Designing an antibody Fv against a bacterial short-chain dehydrogenase

Target sequence: MALLPHLKQGSKVANITSRMGSIADNGSGGYYGYRMSKAALNIASVSLAKDLLPKGVAVGIIHPGFVQTDMVGGAGDISADTAASRIKTRIDELTLETSGTFWHSNGEVLPW

Starting Fv sequence: VH: QVQLQQSRAELARPGASVKMSCKASGYTSTLKFMQWVKQRPGQALEWIGYIYDKSGTTKNNQKFKDKATLTADKSSSTAYMQLSSLTSDDSAVYYCARGFRLAHYWGQGTTLTVSS VL: DIVLTQSPAILSVTPGDSVSLSCRASQSIYIYLHWYQQRSHESPRLLITYAFFRASGIPSRFSGNGSGTDFTLNINSVETEDFGMYFCQQSNNHPLTFGGGTKLEIK

Predicted starting complex, target first:
């Protein structure tokens, strides 16, 4: 929200969210707070995508993958460098047409 | 930039099947959706569906779910549409187009004529 | 399915005239409305995206406006290469749907 005054046509916003916020993909349950926060970010990002469309600003909604970071104690399927590279690719490819779509960083479309 | 080359015109008999192709070449974005559109003279364009090249996932217009089968060969950058159980109503020009929810690049069209 | 109704069906004009083509949706589609041009014996060509934005390479005499259900394509000072068919298309819902078209022809 603090960046809205600086956005102009051609700008891109990327919100890093999580597959765990997907209702359709929730096969394991648990993680109530985390899942709720990411589901909320998902729906807020969709609203933002619609609001920014007339301004020519695209909004990416990106699950980074299960990333190896200090915050998860090194657990994860992919390195932070790999995740950053994949996220950059998603942002580079982000257009008004793909705005508001829920992506895995690897390029797959995720369910809500 | 992106160029879409479609297969040549087809002449078929009622009840037959045809498979037409659309080869993508040139520089392309990383999202690889191929749309298919039907155009009959004097009628509105009809969206048939799309295929996502990466996964092979398709979405079809309900009107065409039993008529059109969409496939792709990632190694050759070629999308295919098979039309089955042909009738004279299937006579049309068929376009492939690159895009997710709208058509940025169009092929030249493949004319299908179904006659007895 | 979302029905797009284009009017008029035929516009007969002289080069240099300015025209407006209408597209009406059967339900609100916000700004998810796009315009295509198809000249005789050619493939369609994308003109306007999201009601307002000109596609790459489209001359400034083409402009679009509207939101919700009512949309307009404007052609300021028609040129001879502009004659042909114009279609609107919505991307709010699947299936994607097109209008029936407006034929722009020389008077």
């Amino acid at each position: 929200m603090a960046l809205l005054p600086h956005l102009k046509q051609g700008s891109k916003v990327a919100n890093i969210t999580s597959r765990m916020g997907s209702i359709a993909d929730n096969g394991s349950g648990g993680y109530y707070g985390y899942r709720m926060s990411k589901a909320a970010l998902n729906i807020a990002s969709v609203s933002l995508a619609k609001d920014l469309l007339p301004k020519g600003v695209a909004v990416g909604i990106i699950h980074p993958g299960f990333v190896q970071t200090d915050m998860v104690g090194g657990a994860g399927d992919i390195s932070a460098d790999t995740a950053a590279s994949r996220i950059k690719t998603r942002i580079d490819e982000l257009t008004l047409e793909t705005s508001g779509t829920f992506w895995h960083s690897n390029g797959e479309v995720l369910p809500w | 930039q992106v160029q879409l080359q479609q297969s040549r015109a087809e002449l078929a008999r009622p009840g037959a099947s045809v498979k037409m192709s659309c080869k993508a070449s040139g520089y392309t974005s990383t999202l690889k959706f191929m749309q298919w559109v039907k155009q009959r003279p004097g009628q509105a364009l009809e969206w048939i569906g799309y295929i996502y090249d990466k996964s092979g996932t398709t979405k079809n217009n309900q009107k065409f779910k039993d008529k059109a089968t969409l496939t792709a060969d990632k190694s050759s950058s070629t999308a295919y549409m098979q039309l089955s159980s042909l009738t004279s109503d299937d006579s049309a020009v068929y376009y492939c187009a690159r895009g997710f929810r709208l058509a940025h690049y169009w092929g030249q069209g493949t004319t299908l004529t179904v006659s007895s | 399915d979302i029905v797009l109704t284009q009017s008029p069906a035929i516009l007969s004009v002289t080069p240099g005239d300015s025209v407006s083509l209408s597209c009406r949706a059967s339900q609100s589609i916000y700004i998810y409305l796009h315009w295509y041009q198809q000249r005789s014996h050619e493939s369609p060509r994308l003109l306007i995206t999201y009601a307002f934005f000109r596609a790459s390479g489209i001359p400034s005499r083409f402009s679009g406006n509207g939101s919700g259900t009512d949309f307009t394509l404007n052609i300021n000072s028609v040129e001879t290469e502009d004659f042909g068919m114009y279609f609107c298309q919505q991307s709010n819902n699947h299936p994607l749907t097109f209008g029936g078209g407006t034929k722009l022809e020389i008077k």

The site combines helical residues, including K50, L53, P54 and E93, with loops running through L96, E97, W103 and G107. Antibody residues carry H: for heavy or L: for light and are numbered sequentially along each chain; target residues have no prefix. All structures and binding effects here are computed, and none has been checked by experiment. Each design is made from, and compared with, the best so far, called the baseline.

1. What do H:T30S and L:Y30T do, given that H:T30 rests against E93 and L:Y30 lies on K50 and P54, hydrogen bonding to the K50 backbone? Predicted binding is greatly reduced, and the model finds no reliable placement for the Fv. Both changes shorten a contacting side chain. Threonine probably cannot span the distance that tyrosine covers, though either change could be responsible.

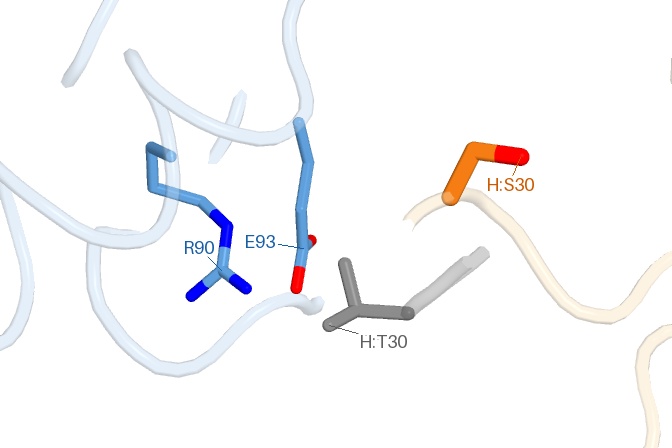
H:T30S near R90 and E93, overlaid on the baseline pose, with the old side chain gray, the new one orange and target residues blue. Throughout, dashed lines are the polar contacts of just the one model drawn; the text goes by what most predictions agree on, which may be fewer bonds.

2. In CDR-H3, H:R101 and H:L102 hydrogen bond to E97 through their backbones. What follows from H:R101K with H:L102V? Predicted binding is essentially unchanged, so the baseline stays. Both bonds persist and valine packs against E97, while L:Y50 loses its bond to the L96 backbone. Main-chain bonds can plausibly survive such conservative changes, and lysine keeps the positive charge.

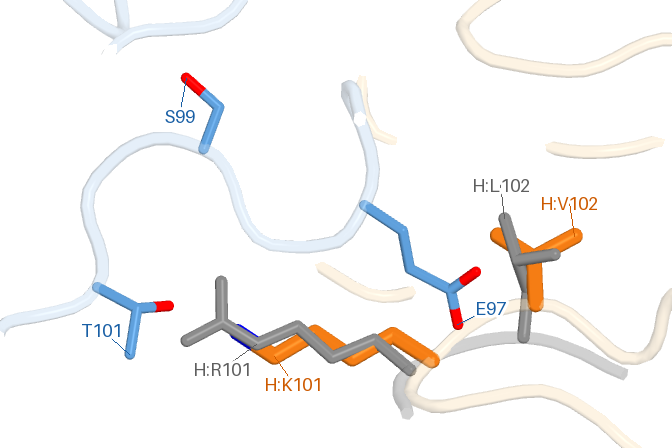
H:R101K and H:L102V with E97, S99 and T101.

3. How does the baseline respond to H:R101D and L:F53R, where H:R101 bonds to E97 and L:F53, in CDR-L2, touches Q9, G56 and L96? The pair greatly reduces predicted binding and leaves the pose uncertain. Aspartate may be repelled by E97, while arginine brings a charge to a largely nonpolar contact.

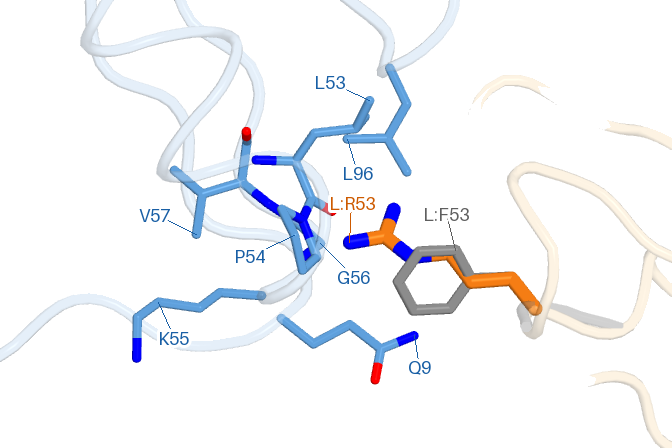
L:F53R overlaid on the baseline pose, near Q9, G56 and L96.

4. H:L31 has no steady contact with the target, whereas L:I31 sits against L53 and P54. What happens with H:L31I and L:I31L? Predicted binding is improved, and both changes enter the baseline. H:I31 still lacks a steady partner and L:L31 touches the same residues as before, while L:Y30 leaves P54 and L:F53 leaves Q9. These contacts do not explain the gain.

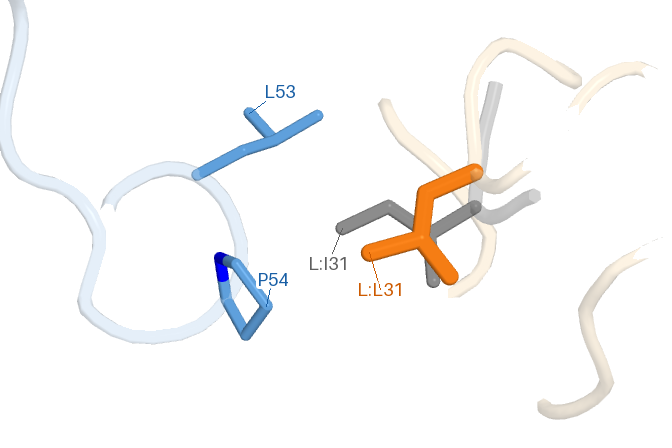
L:I31L beside L53 and P54.

5. What comes of L:Y32F and L:F53M, when L:Y32 hydrogen bonds to K50 and packs against L53, and L:F53 covers G56 and L96? Predicted binding is sharply reduced, with no dependable pose. Phenylalanine lacks the hydroxyl that can bond to K50, and methionine replaces a flat ring with a flexible chain. Either loss might loosen the light chain's hold.

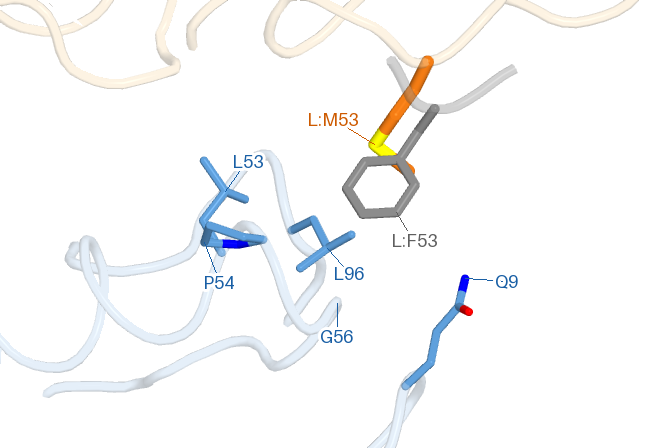
L:F53M with Q9, L53, P54, G56 and L96.

6. H:F33 leans on W103, and H:L102 now packs against E97 as well as bonding to it. What is the effect of H:F33Y with H:L102F? This design improves predicted binding and becomes the baseline. H:Y33 stays on W103 and adds bonds to the G107 and V109 backbones; H:F102 keeps the E97 packing without the bond. In CDR-H2, H:Y52 gains a bond to the N106 backbone, and H:S55 and H:T57 bond to E108, although L:Y50 loses its bond to the E97 backbone. The broader hold on the target's C-terminal loop may help, but neither change can be credited alone.

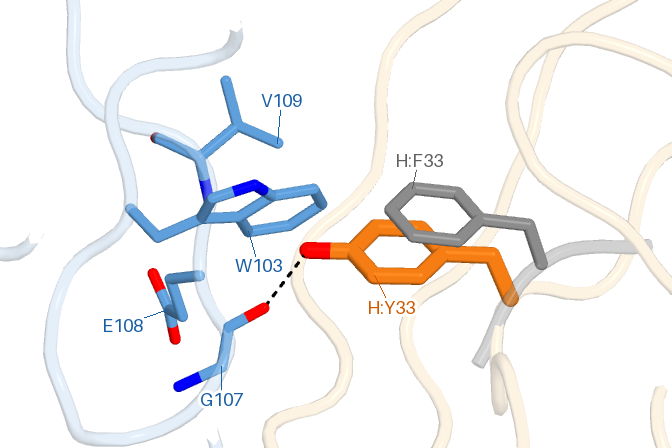
H:F33Y with W103, G107, E108 and V109.

7. Where do H:S55Y and H:F100R lead, given that H:S55 bonds to E108 and H:F100 packs among E97, T101, W103 and V109, with a backbone bond to E97? Predicted binding is greatly reduced, and the complex cannot be modeled with confidence. Tyrosine may be too bulky for the serine's place, and arginine probably suits the partly hydrophobic surface under H:F100 poorly, even with E97 nearby.

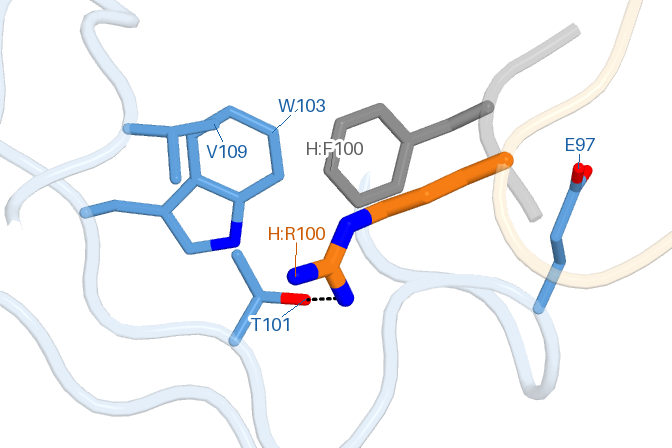
H:F100R among E97, T101, W103 and V109.

8. H:Y33 contacts W103, G107 and V109, while H:R101 now packs on E97 and bonds to E97, S99 and T101. What do H:Y33F and H:R101D bring? They bring a large reduction in predicted binding and no trustworthy pose. Phenylalanine has already served at H:33 in earlier baselines, so suspicion falls mainly on the short, acidic aspartate beside E97, a feature shared with design 3.

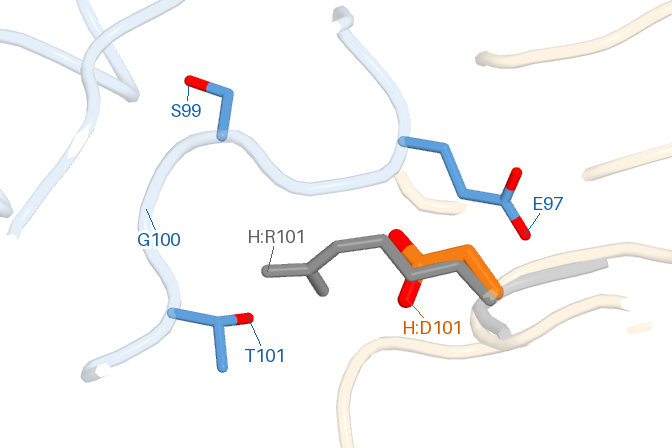
H:R101D overlaid on the baseline pose, near E97, S99, G100 and T101.

9. What if L:Y30Q and L:F53Q replace the rings lying against K50 and L96, respectively? Predicted binding is again much reduced, and the Fv has no settled position. Glutamine could in principle supply a hydrogen bond like that from L:Y30 to the K50 backbone, but it offers little flat, nonpolar surface. Lost aromatic packing is a likely cause, consistent with designs 1, 3 and 5.

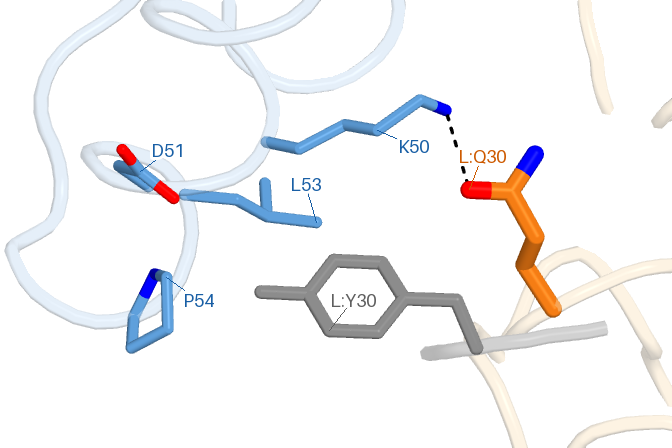
L:Y30Q with K50, D51, L53 and P54.

10. H:Y33 packs on W103 and bonds to the neighboring loop, and L:L31 meets L53 and P54. How do H:Y33D and L:L31R fare? Predicted binding is heavily reduced, without a reliable structure to inspect. Each change puts a charge against a hydrophobic partner, which probably costs hydration with little packing in return. Aspartate would also lie near the acidic E108.

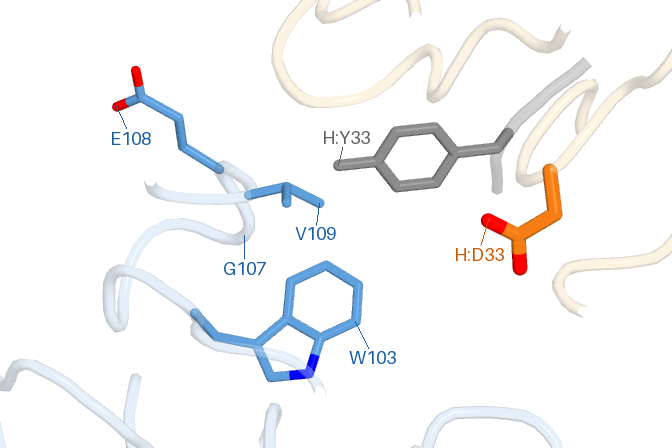
H:Y33D near W103, G107, E108 and V109.

11. What results from H:I31T and H:R101Q, with H:I31 touching T98 in this baseline and H:R101 engaging E97, S99 and T101? Predicted binding is reduced. Threonine only grazes E97. Glutamine preserves the bonds and packing at E97 but drops the bonds to S99 and T101. Arginine's reach and positive charge therefore seem useful, although weaker packing at H:31 may contribute.

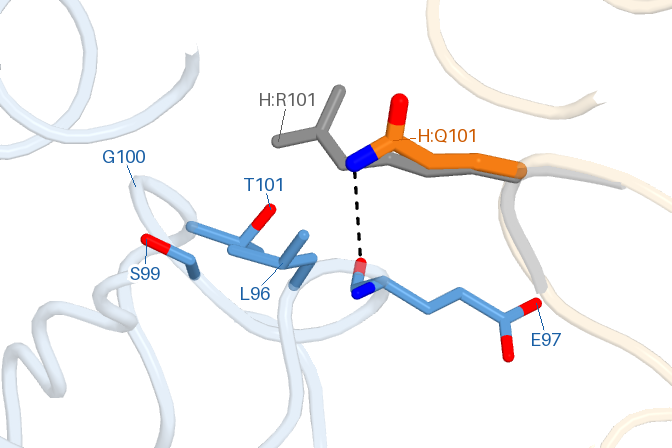
H:R101Q with L96, E97, S99, G100 and T101.

12. H:Y33 and H:F100 both touch W103, the former also bonding to G107 and V109 and the latter packing on E97, T101 and V109. What about H:Y33L with H:F100D? Predicted binding is greatly reduced, and no convincing pose emerges. The design removes both rings from W103 and places an acid next to E97, and either could destabilize the center of the interface.

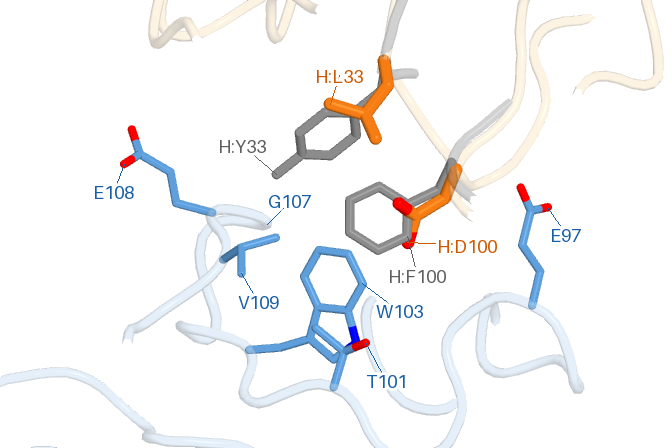
H:F100D and H:Y33L overlaid on the baseline pose, near E97, T101, W103 and V109.

13. H:Y33 packs on W103 and bonds to the G107 and V109 backbones; H:Y52 bonds to the N106 backbone and packs on G107 and E108. What happens with H:Y33F and H:Y52N? Predicted binding is improved, and this pair is carried forward. H:F33 retains only the W103 packing, and H:N52 hydrogen bonds to E108. In CDR-H1, H:S29 gains a bond to E93, while H:T30 packs on T89 and bonds to R90. The smaller H:52 may let the heavy chain settle closer to that helix. The H:Y33 hydroxyl appears dispensable here, which further implicates H:R101D in design 8.

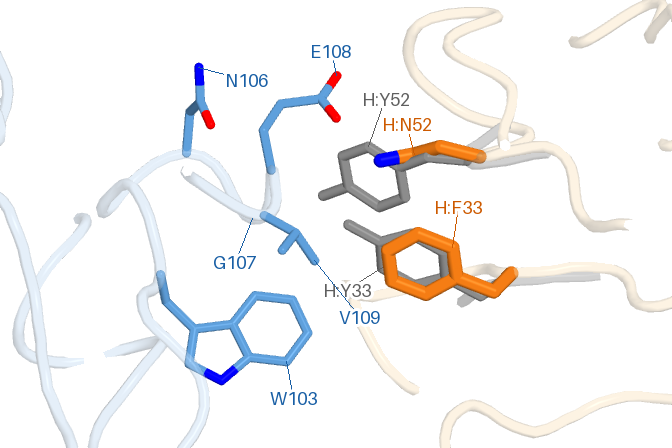
H:Y33F and H:Y52N with W103, N106, G107, E108 and V109.

14. What do H:S29N and H:R101Y do, when H:S29 bonds to E93 and H:R101 bonds to E97, S99 and T101? They greatly reduce predicted binding, leaving the pose unresolved. A rigid, neutral ring probably cannot mimic a flexible, positive side chain along this loop. The asparagine's share of the loss is unknown.

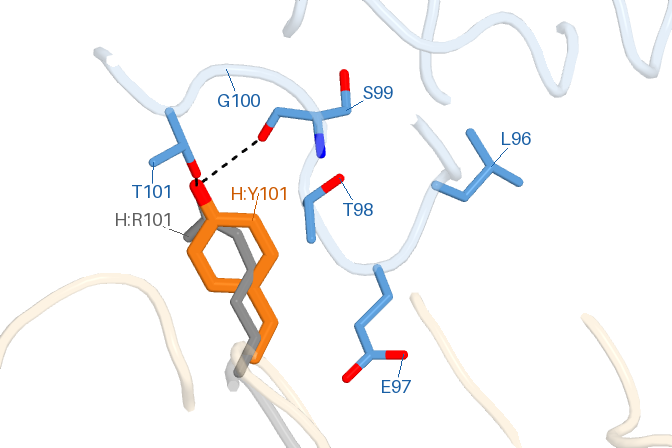
H:R101Y with the loop from L96 to T101.

15. H:F100 packs against E97, T101, W103 and V109, and L:Y32 contacts K50 and L53. How does H:F100M combine with L:Y32V? Predicted binding is much reduced. Methionine keeps only the packing and backbone bond at E97, valine makes no lasting contact, and H:N52 and H:T57 lose their bonds to E108. Nonpolar character alone seems insufficient to replace these rings.

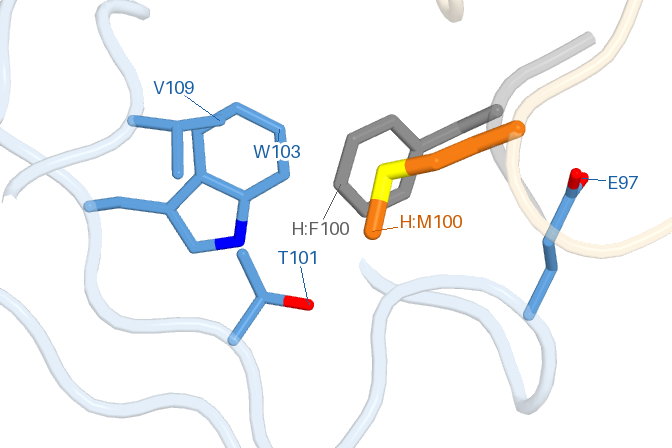
H:F100M with E97, T101, W103 and V109.

16. What follows from H:S29T and H:F102Y, given that H:S29 bonds to E93 and H:F102 packs on E97? Predicted binding is about the same, and the baseline is retained. Tyrosine keeps the E97 packing. H:T29 has no steady contact, and H:T30 loses its T89 packing, its R90 bond and its backbone bond to E93. Those contacts may be worth little, or the tyrosine may offset their loss.

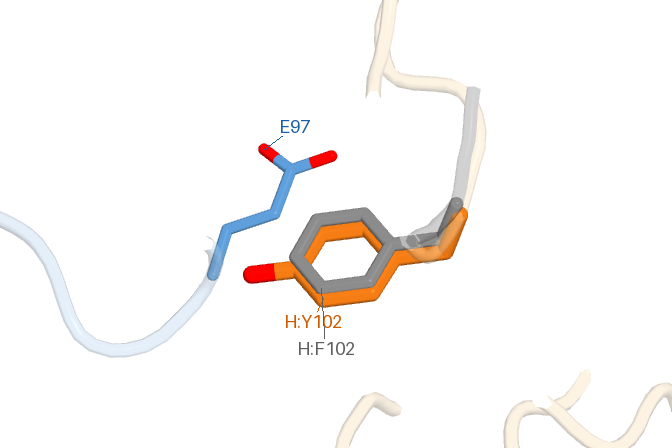
H:F102Y beside E97.

17. H:F33 rests on W103, which H:F100 touches along with E97, T101 and V109. What is the effect of H:F33L and H:F100L? Predicted binding is strongly reduced. H:L33 falls out of steady contact, and H:L100 keeps its hold on E97 but trades its other partners for T98. H:I31 picks up E97, while the H:S29 bond to E93 and the H:T30 contacts with T89 and R90 disappear. Leucine apparently cannot cover W103 as the rings do.

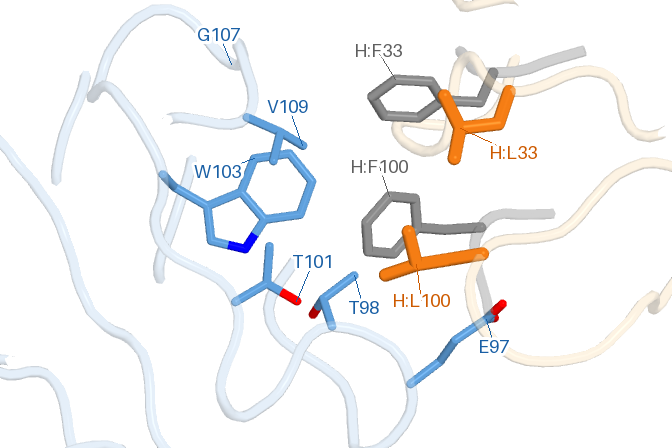
H:F100L and H:F33L with E97, T98, T101, W103 and V109.

18. What comes of H:S29E and L:L31F, where H:S29 bonds to E93 and L:L31 packs on L53 and P54? Predicted binding is reduced. Glutamate finds no steady partner, phenylalanine touches only P54, and H:T30 loses its T89 packing and its bonds to R90 and E93. Design 16 tolerates similar CDR-H1 losses, so repulsion from E93 or a poorly fitting ring at L:31 may make the difference.

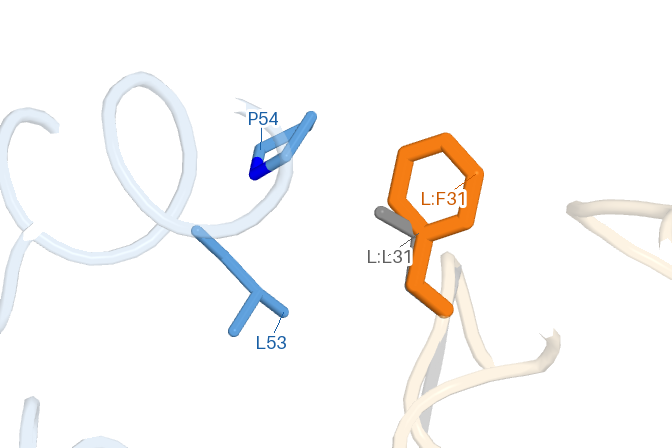
L:L31F beside L53 and P54.

Design 13 is the best overall, with a confidently modeled interface and predicted binding greatly improved over the start. It carries H:L31I, H:Y52N, H:L102F and L:I31L, with H:33 back at phenylalanine.

Its sequence is: VH: QVQLQQSRAELARPGASVKMSCKASGYTSTIKFMQWVKQRPGQALEWIGYINDKSGTTKNNQKFKDKATLTADKSSSTAYMQLSSLTSDDSAVYYCARGFRFAHYWGQGTTLTVSS VL: DIVLTQSPAILSVTPGDSVSLSCRASQSIYLYLHWYQQRSHESPRLLITYAFFRASGIPSRFSGNGSGTDFTLNINSVETEDFGMYFCQQSNNHPLTFGGGTKLEIK

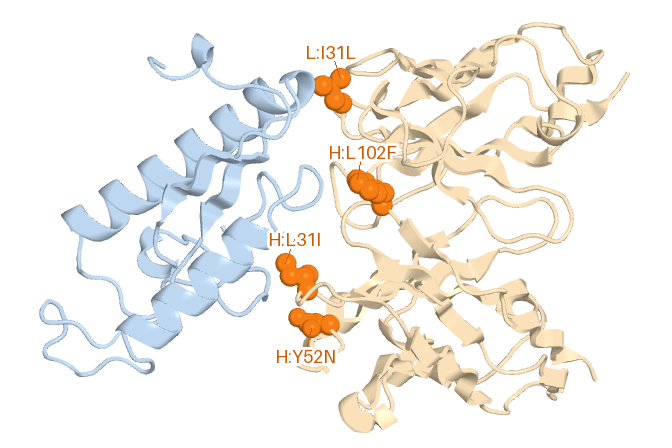
The final complex, with the target pale blue, the Fv pale orange and side chains that differ from the start as orange spheres.

Because the changes come in pairs, preferences at single positions remain inferences. The predictions favor a CDR-H3 wrapped around E97, with backbone bonds from H:100 and H:101 and a side-chain bond from H:H104. They favor phenylalanine at H:100 and phenylalanine or tyrosine at H:33 to cover W103, and a long, positive side chain at H:101, where arginine reaches S99 and T101. H:102 is more permissive, with rings accepted. Small polar residues at H:52, H:55 and H:57 suit E108, and H:S29 and H:T30 suit the helix around E93.

On the light chain, the predictions favor tyrosines at L:30 and L:32 for K50, leucine at L:31 for L53 and P54, and phenylalanine at L:53 for L96, which the unvaried L:Y50 also contacts. They disfavor acids near E97, charges against the hydrophobic patches, and the replacement of the rings at H:33, H:100, L:30, L:32 and L:53 with nonaromatic side chains.